Our starting design was a 73-residue minibinder that lay with its first and third helices against a largely helical patch of its target, the protein SH3 domain and tetratricopeptide repeats 1 from Archelosauria. Every structure and every effect on binding that follows was a computer prediction, not a measurement.

The target, possibly a single domain of the protein: MCWALLGGGARQADAGGRGGPDGGGDMCPLIFPLPVAYVLLSMVRQKTGLHDHQLQGELRGRLRLLENDSREVMAAFSELSARLLSIHSDQDRIVVTFKTFEEIWKFITYYTLGFVNHCMENLLLNQSFWLSSQEKNNGKQEEARIEVSINEESLNLMYRDLLIQEGKE

The starting binder: MSRRIRRRIRRALYRLLMRVARNIPEGENVKELIEEAEDLIEEIEEEGDPDSSEAKYHIEMLELIKPKLEELQ

The predicted pose of the binder on its target:
């Protein structure tokens, strides 16, 4: 029952936001090509589905605090079968990695079932967050949720690398 | 189970999971996704090693996803 609240609709998904495989994006990781997954966090108004720039700024502030002490975030992602690498508050994203096929399968399944979204909202949109946001918005507060997206290209590369390693056994 | 079959199953599973995660509103046919999950379970049972811990895990995961997809129909 609870899983239905967050259904995978988040992937509506500016698929265009992934930039397509063409082009200039290829210069990135020549120096440090780690297989990582990027978890992007976007604040979205509940009624309209539109991005909320003010709440996004508040979320960024919350993420900045967690950059300084990431133990709670690490524990949360560990329960989702992902290994926390870093928090990039200035980019509204969290970087994770995986060591095994099972970790990737579990994480994608949890994402599909809405558990990643639920976990992020519980972790980031606590009472303190809402009180602070309400104070800065003159007592006004509109219901919002976190839309989570995951970079598929990085997952595809990671999975391919794991398949290559498995083939050498 | 041969390395080739295991690799094929692992690749097919990942492809299916990513299609499901990509978001049904992107035009994916939910009935088609359910059928793919059922076909993959059958492939694991027929060509894989269904008694292995990996195969049991795959089947359990696919059975968990199927009712979620059925809710979307």
């Amino acid at each position: 029952m609870c899983w239905a609240l967050l259904g995978g609709g988040a992937r509506q998904a500016d698929a265009g936001g992934r930039g397509g495989p063409d082009g200039g994006g290829d210069m990135c990781p020549l120096i440090f090509p780690l297989p990582v997954a990027y978890v992007l966090l976007s604040m979205v108004r509940q009624k309209t589905g539109l991005h909320d720039h003010q709440l996004q700024g508040e979320l960024r502030g919350r993420l900045r605090l967690l950059e300084n002490d990431s133990r709670e975030v690490m524990a949360a992602f560990s329960e989702l079968s992902a290994r926390l690498l870093s928090i990039h508050s200035d980019q509204d994203r969290i970087v994770v990695t995986f060591k095994t096929f099972e970790e990737i399968w579990k994480f994608i399944t949890y994402y599909t079932l809405g558990f990643v979204n639920h976990c992020m909202e519980n972790l980031l949109l606590n009472q303190s967050f809402w009180l602070s946001s309400q104070e800065k918005n003159n007592g006004k507060q509109e219901e919002a949720r976190i839309e989570v997206s995951i970079n598929e290209e990085s997952l595809n590369l990671m999975y391919r690398d794991l398949l290559i390693q498995e083939g050498k056994e | 189970m041969s390395r080739r079959i295991r690799r094929r199953i692992r690749r097919a599973l990942y492809r299916l999971l990513m299609r499901v995660a990509r978001n049904i509103p992107e035009g994916e046919n939910v009935k088609e996704l359910i059928e793919e999950a059922e076909d993959l379970i059958e492939e694991i049972e027929e060509e894989g090693d269904p008694d292995s811990s990996e195969a049991k895990y795959h089947i359990e995961m696919l059975e968990l996803i199927k009712p979620k997809l059925e809710e979307l129909q």

From the binder's first helix, Arg10, Leu13 and Leu17 met the target's Trp105, while Tyr14 and Met18 lay against its Ile108. From the third helix, Glu54, Tyr57, His58 and Met61 also reached Trp105, and Leu64 and Lys68 rested on the target's Leu113. This was our first baseline, the best design so far, against which a candidate was judged.

## Candidate 1: positions 7 and 10

We began with serine in place of Arg7 and aspartate in place of Arg10. Arg7 had hydrogen-bonded to the backbone of the target's Leu163. Arg10 had touched its Phe101 and Trp105, with a backbone hydrogen bond to Tyr159 and a salt bridge to Glu166.

The result was a far poorer predicted binder, with no reliable placement on the target. Putting an acid near Glu166 may have hurt, though the two substitutions were not separated here.

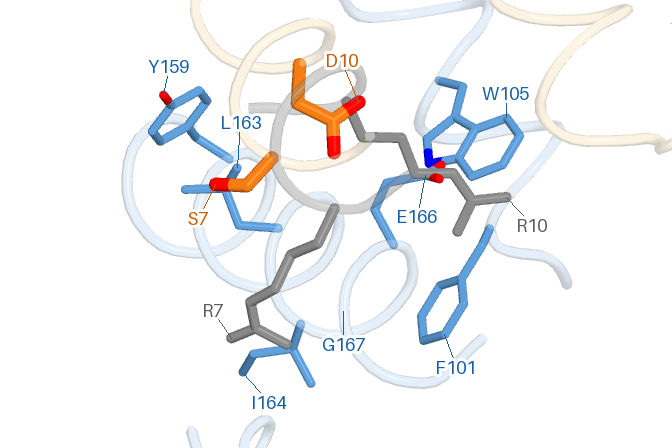
Serine at 7 and aspartate at 10, with old side chains gray, new ones orange, and target residues including Phe101, Trp105, Leu163 and Glu166 blue. The close-ups each come from a single predicted structure, whose polar contacts are dashed; some don't hold up in repeat predictions, and the text doesn't count them.

## Candidate 2: position 54

Next came arginine in place of Glu54, which had leaned on the target's Trp105 from the third helix. This too was a far poorer predicted binder. Its docking was uncertain, so we can only suspect that the longer, oppositely charged side chain fitted badly there.

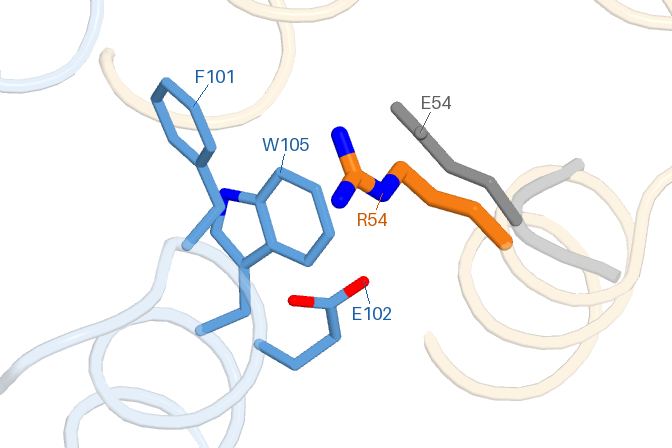
Arginine at 54, overlaid on the earlier pose, with the target's Phe101, Glu102 and Trp105.

## Candidate 3: positions 10 and 14

Here we had tyrosine in place of Arg10, the partner of the target's Glu166, and tryptophan in place of Tyr14. Tyr14 had nestled among the target's Ile104, Ile108, Asn156 and Tyr159, hydrogen-bonding to Asn156 and to the backbones of Leu155 and Asn156.

The pair made a much poorer predicted binder, without a trustworthy pose. The missing charge, the missing hydroxyl at 14 or the bulkier ring could each have contributed.

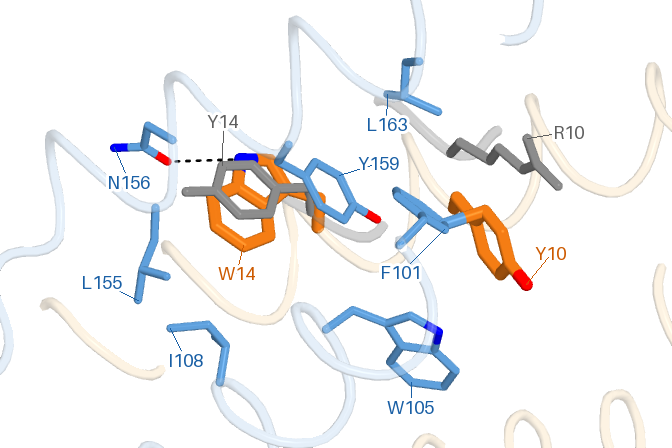
Tyrosine at 10 and tryptophan at 14, with target residues including Phe101, Trp105, Ile108, Asn156 and Tyr159.

## Candidate 4: position 21

What about tyrosine in place of Ala21, whose methyl group had touched the target's Tyr111? That gave a far poorer predicted binder. No dependable complex emerged, perhaps because a large ring had no room where the first helix approached the target.

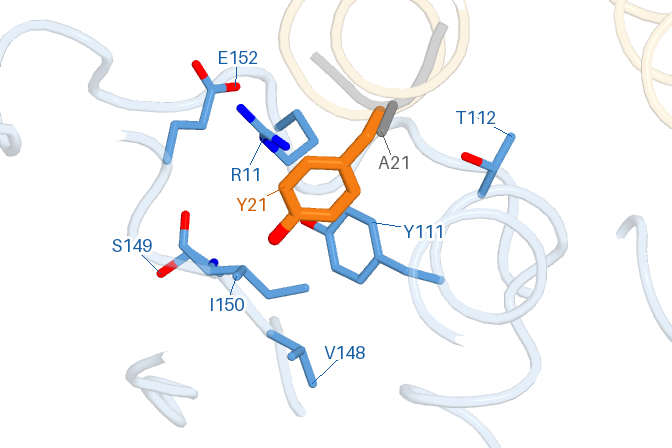
Tyrosine at 21, overlaid on the earlier pose, with target residues including Tyr111, Thr112 and Ile150.

## Candidate 5: position 21 again

At the same spot beside the target's Tyr111 came proline in place of Ala21. It was also a far poorer predicted binder, and its position was unresolved. Proline lacks the backbone hydrogen that a helix uses for bonding, so it may have distorted the first helix.

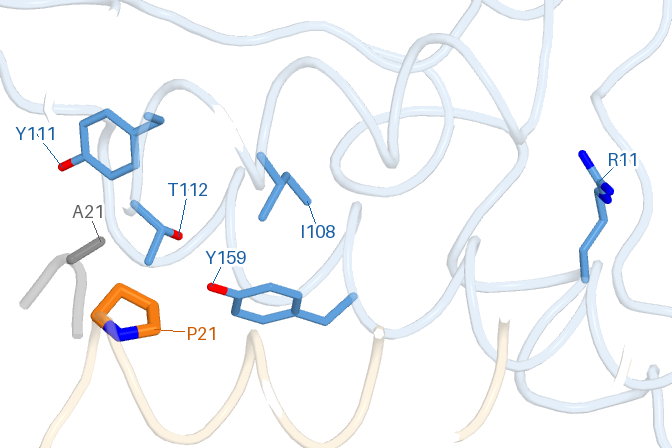
Proline at 21, with target residues including Ile108, Tyr111 and Thr112.

## Candidate 6: position 17

This candidate carried phenylalanine in place of Leu17, a first-helix neighbour of the target's Trp105. It proved a much poorer predicted binder and found no convincing fit. Both side chains are hydrophobic, which suggests that shape mattered here.

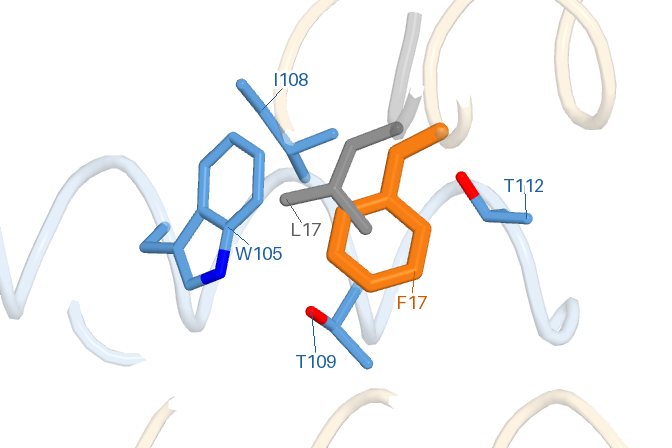
Phenylalanine at 17, with the target's Trp105, Ile108, Thr109 and Thr112.

## Candidate 7: position 68

On the third helix we had valine in place of Lys68, which had rested on the target's Leu113. As a predicted binder it was about level with the baseline, and it was not kept. Valine still touched Leu113, so the contact probably needed only some hydrocarbon, which either residue could supply.

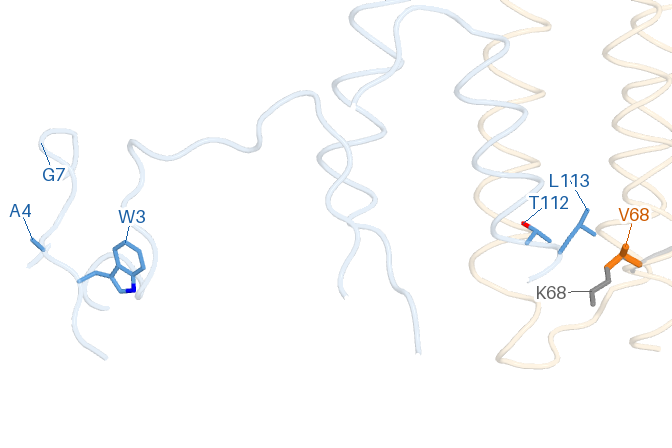
Valine at 68, with target residues including Thr112 and Leu113.

## Candidate 8: position 18

Then came tyrosine in place of Met18, which had fitted among the target's Ile108, Glu152 and Leu155. The candidate was a far poorer predicted binder. It could not be placed with confidence, and a plausible reading is that flexible methionine followed a contour that a rigid ring could not.

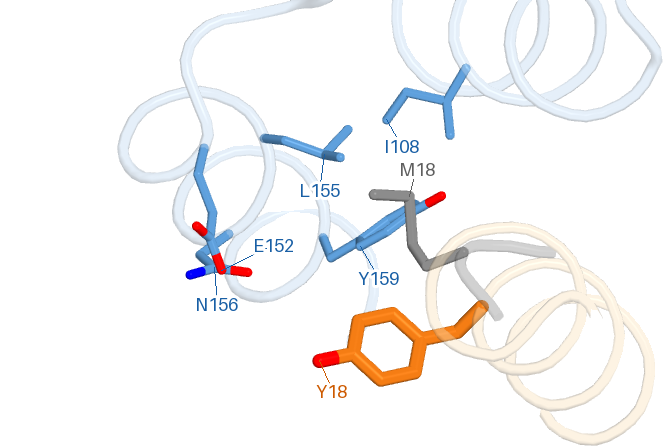
Tyrosine at 18, with target residues including Ile108, Glu152 and Leu155.

## Candidate 9: position 25

In the loop after the first helix we had glutamine in place of Pro25, which had made no lasting contact with the target. This was a better predicted binder, and it became the baseline.

Gln25 hydrogen-bonded to the target's Tyr111, and the binder's Arg11 now touched the target's Leu163. The gain may have come from the new bond, or from freeing the loop of proline's constraint.

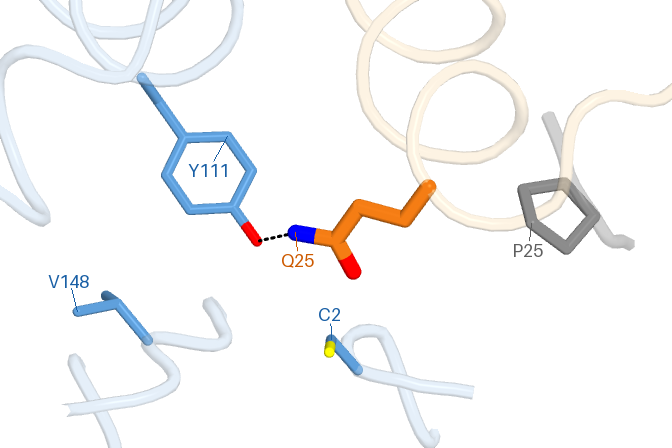
Glutamine at 25, with the old binder overlaid on the new pose and the target's Cys2, Tyr111 and Val148.

## Candidate 10: position 17 again

The next substitution was valine in place of Leu17, which in this baseline touched the target's Trp105 and Ile108. Out came a far poorer predicted binder with no settled pose. Valine is shorter and less suited to helices. With phenylalanine also faring badly, this site seemed to need something close to leucine's size and shape.

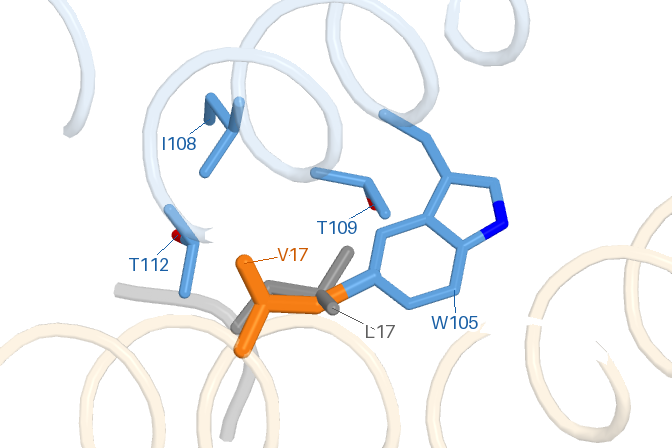
Valine at 17, with the target's Trp105, Ile108, Thr109 and Thr112.

## Candidate 11: positions 21 and 25

Here were aspartate in place of Ala21 and tyrosine in place of Gln25. Both old residues had met the target's Tyr111, one by packing and the other by a hydrogen bond.

Together they gave a much poorer predicted binder, whose docking was unclear. A charge in alanine's apparently tight space would fit the earlier results at 21, but the loop substitution may have shared the blame.

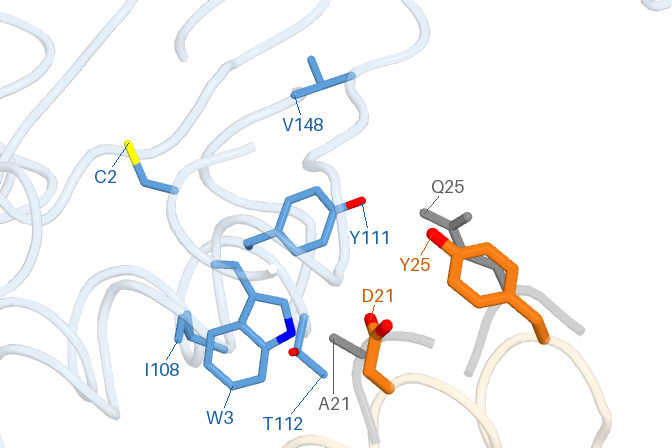
Aspartate at 21 and tyrosine at 25, with target residues including Ile108, Tyr111 and Thr112.

## Candidate 12: positions 22 and 57

This candidate had phenylalanine in place of Arg22 and aspartate in place of Tyr57. Arg22 had formed a salt bridge with the target's Glu152, and Tyr57 had lain against its Glu102, Trp105 and Lys106. It was a better predicted binder, and both substitutions entered the baseline.

Phe22 settled among the target's Tyr111, Ile150, Glu152 and Leu155, while the binder's Asn23 picked up a hydrogen bond to Glu152. Asp57 sat near the like-charged Glu102. The binder's Met61 gained contacts with the target's Lys106 and Thr109, while Arg11, Tyr14 and Leu17 on the first helix each lost some packing. Covering a mostly hydrophobic patch with Phe22 is an appealing explanation, but neither substitution was tried alone.

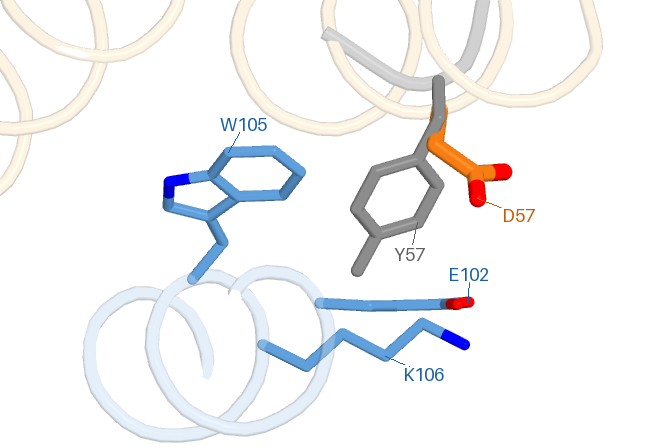
Aspartate at 57, with the target's Glu102, Trp105 and Lys106.

## Candidate 13: positions 10 and 14 again

Now we had methionine in place of Arg10 and phenylalanine in place of Tyr14. Besides their packing, Arg10 had bonded to the target's Glu166 and Tyr159, and Tyr14 to its Leu155 and Asn156. The outcome was a poorer predicted binder.

Met10 touched only the target's Phe101. Phe14 stayed among Ile104, Ile108, Asn156 and Tyr159 but made no hydrogen bonds. Packing alone apparently did not replace the polar contacts, though we cannot say which loss mattered more.

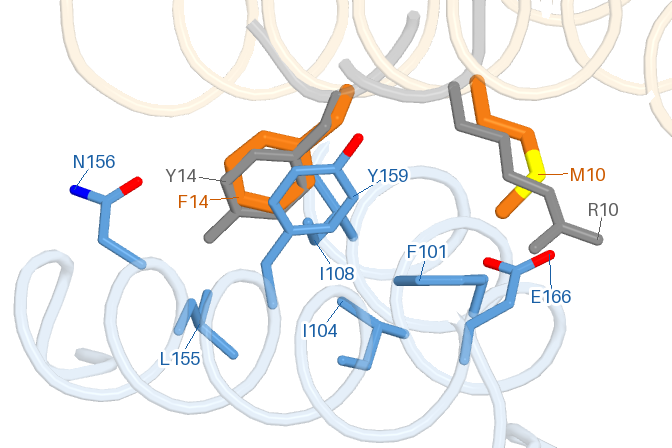
Methionine at 10 and phenylalanine at 14, with target residues including Phe101, Ile108, Asn156, Tyr159 and Glu166.

## Candidate 14: position 11

Next was glutamate in place of Arg11, a first-helix residue that had only grazed the target's Tyr159 and Leu163. This made a better predicted binder and was carried forward.

Glu11 had no persistent target contact, although the binder's Val20 regained its hold on the target's Thr112. The contacts do not really explain the gain. Less repulsion within an arginine-rich helix is one possibility.

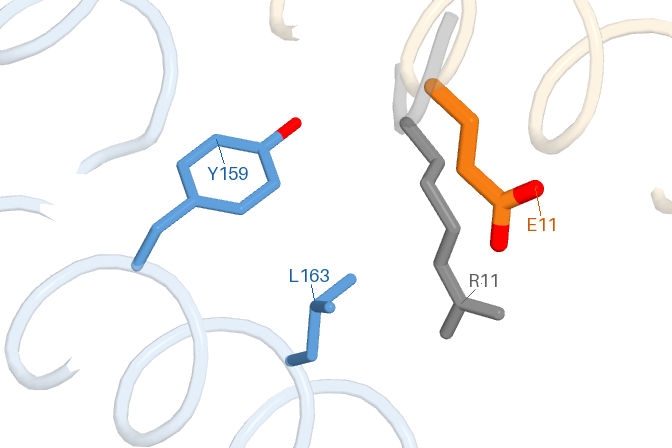
Glutamate at 11, with the target's Tyr159 and Leu163.

## Candidate 15: position 23

Back in the loop came serine in place of Asn23, which had hydrogen-bonded to the target's Glu152. It was a roughly equal predicted binder, so the baseline stood. Ser23 made no regular contact, and the binder's Lys68 left the target's Leu113, suggesting that neither interaction counted for much.

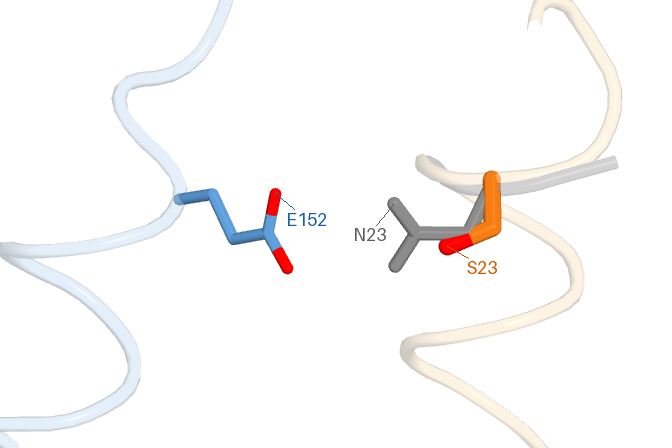
Serine at 23, with the target's Glu152.

## Candidate 16: position 10

This time aspartate in place of Arg10 came alone. The arginine had stretched over the target's Phe101 and Trp105 and paired with Glu166. The candidate was a far poorer predicted binder.

Asp10 scarcely reached Phe101, Trp105 or Tyr159, and the binder's Val20 and Glu54 lost their packing. Its Arg7 took over the salt bridge to Glu166 and its Ile65 gained contacts, without rescuing the design. Position 10 therefore seemed to need arginine's reach as well as its charge.

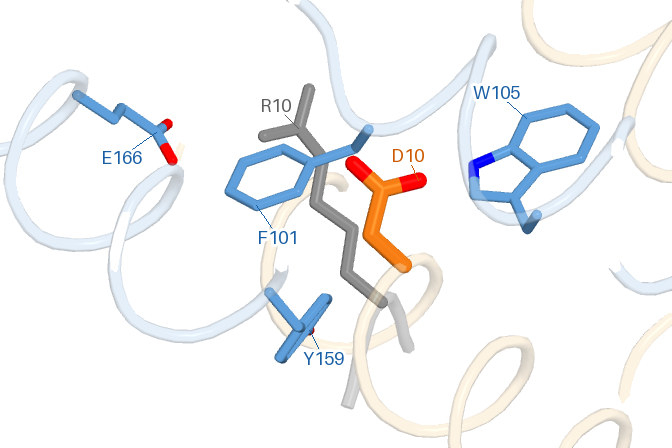
Aspartate at 10, with the target's Phe101, Trp105, Tyr159 and Glu166.

## Candidate 17: positions 10 and 57

Here we had tyrosine in place of Arg10 and glutamine in place of Asp57. In the baseline both old residues formed salt bridges, Arg10 with the target's Glu166 and Asp57 with its Lys106. This was a poorer predicted binder and was set aside.

Tyr10 kept the packing against Phe101 and Trp105 and made a backbone hydrogen bond to Tyr159, while Gln57 hydrogen-bonded to the target's Glu102. Both salt bridges were gone, however, and the binder's Glu54, Met61 and Leu64 lost contacts. Either missing charge could have been responsible.

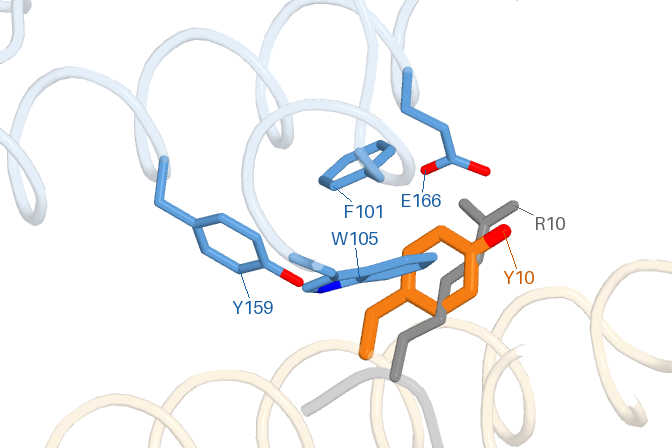
Tyrosine at 10, with the target's Phe101, Trp105, Tyr159 and Glu166.

## What the predictions favored

The best design was candidate 14, a far better predicted binder than the start, with a confidently modelled interface. It carried glutamate in place of Arg11, phenylalanine in place of Arg22, glutamine in place of Pro25 and aspartate in place of Tyr57.

Its sequence: MSRRIRRRIREALYRLLMRVAFNIQEGENVKELIEEAEDLIEEIEEEGDPDSSEAKDHIEMLELIKPKLEELQ

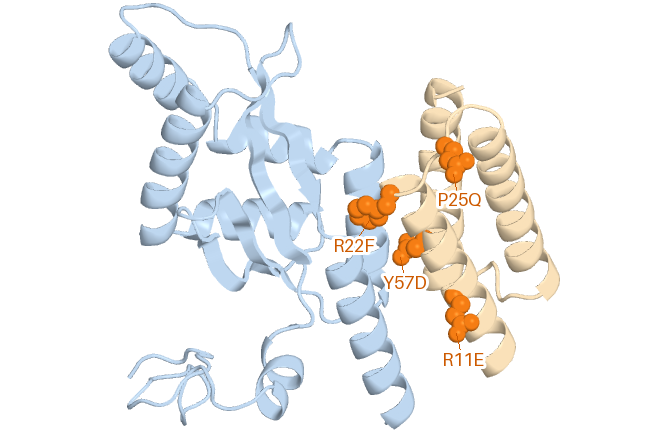
The whole final complex, with the target pale blue, the binder pale orange and the side chains that differ from the start as orange spheres.

So what did this target want? The predictions favored two helices closing around its Trp105, using the binder's Arg10, Leu13, Leu17, Glu54, His58 and Met61. On the first helix they favored a long, positive arginine at 10, tyrosine's ring and hydroxyl at 14, leucine at 17, flexible methionine at 18 and a small alanine at 21.

They also favored, as a pair, phenylalanine at 22 on the patch around the target's Ile150 and aspartate at 57 near its Lys106. Glutamate at 11 and glutamine at 25 each helped, though neither held a steady target contact in the final complex. Binder positions 23 and 68 tolerated the substitutions tried.

What the predictions disfavored was reversing the charge at 10 or 54, resizing the leucine at 17, putting a large ring at 18 or 21, or placing proline at 21.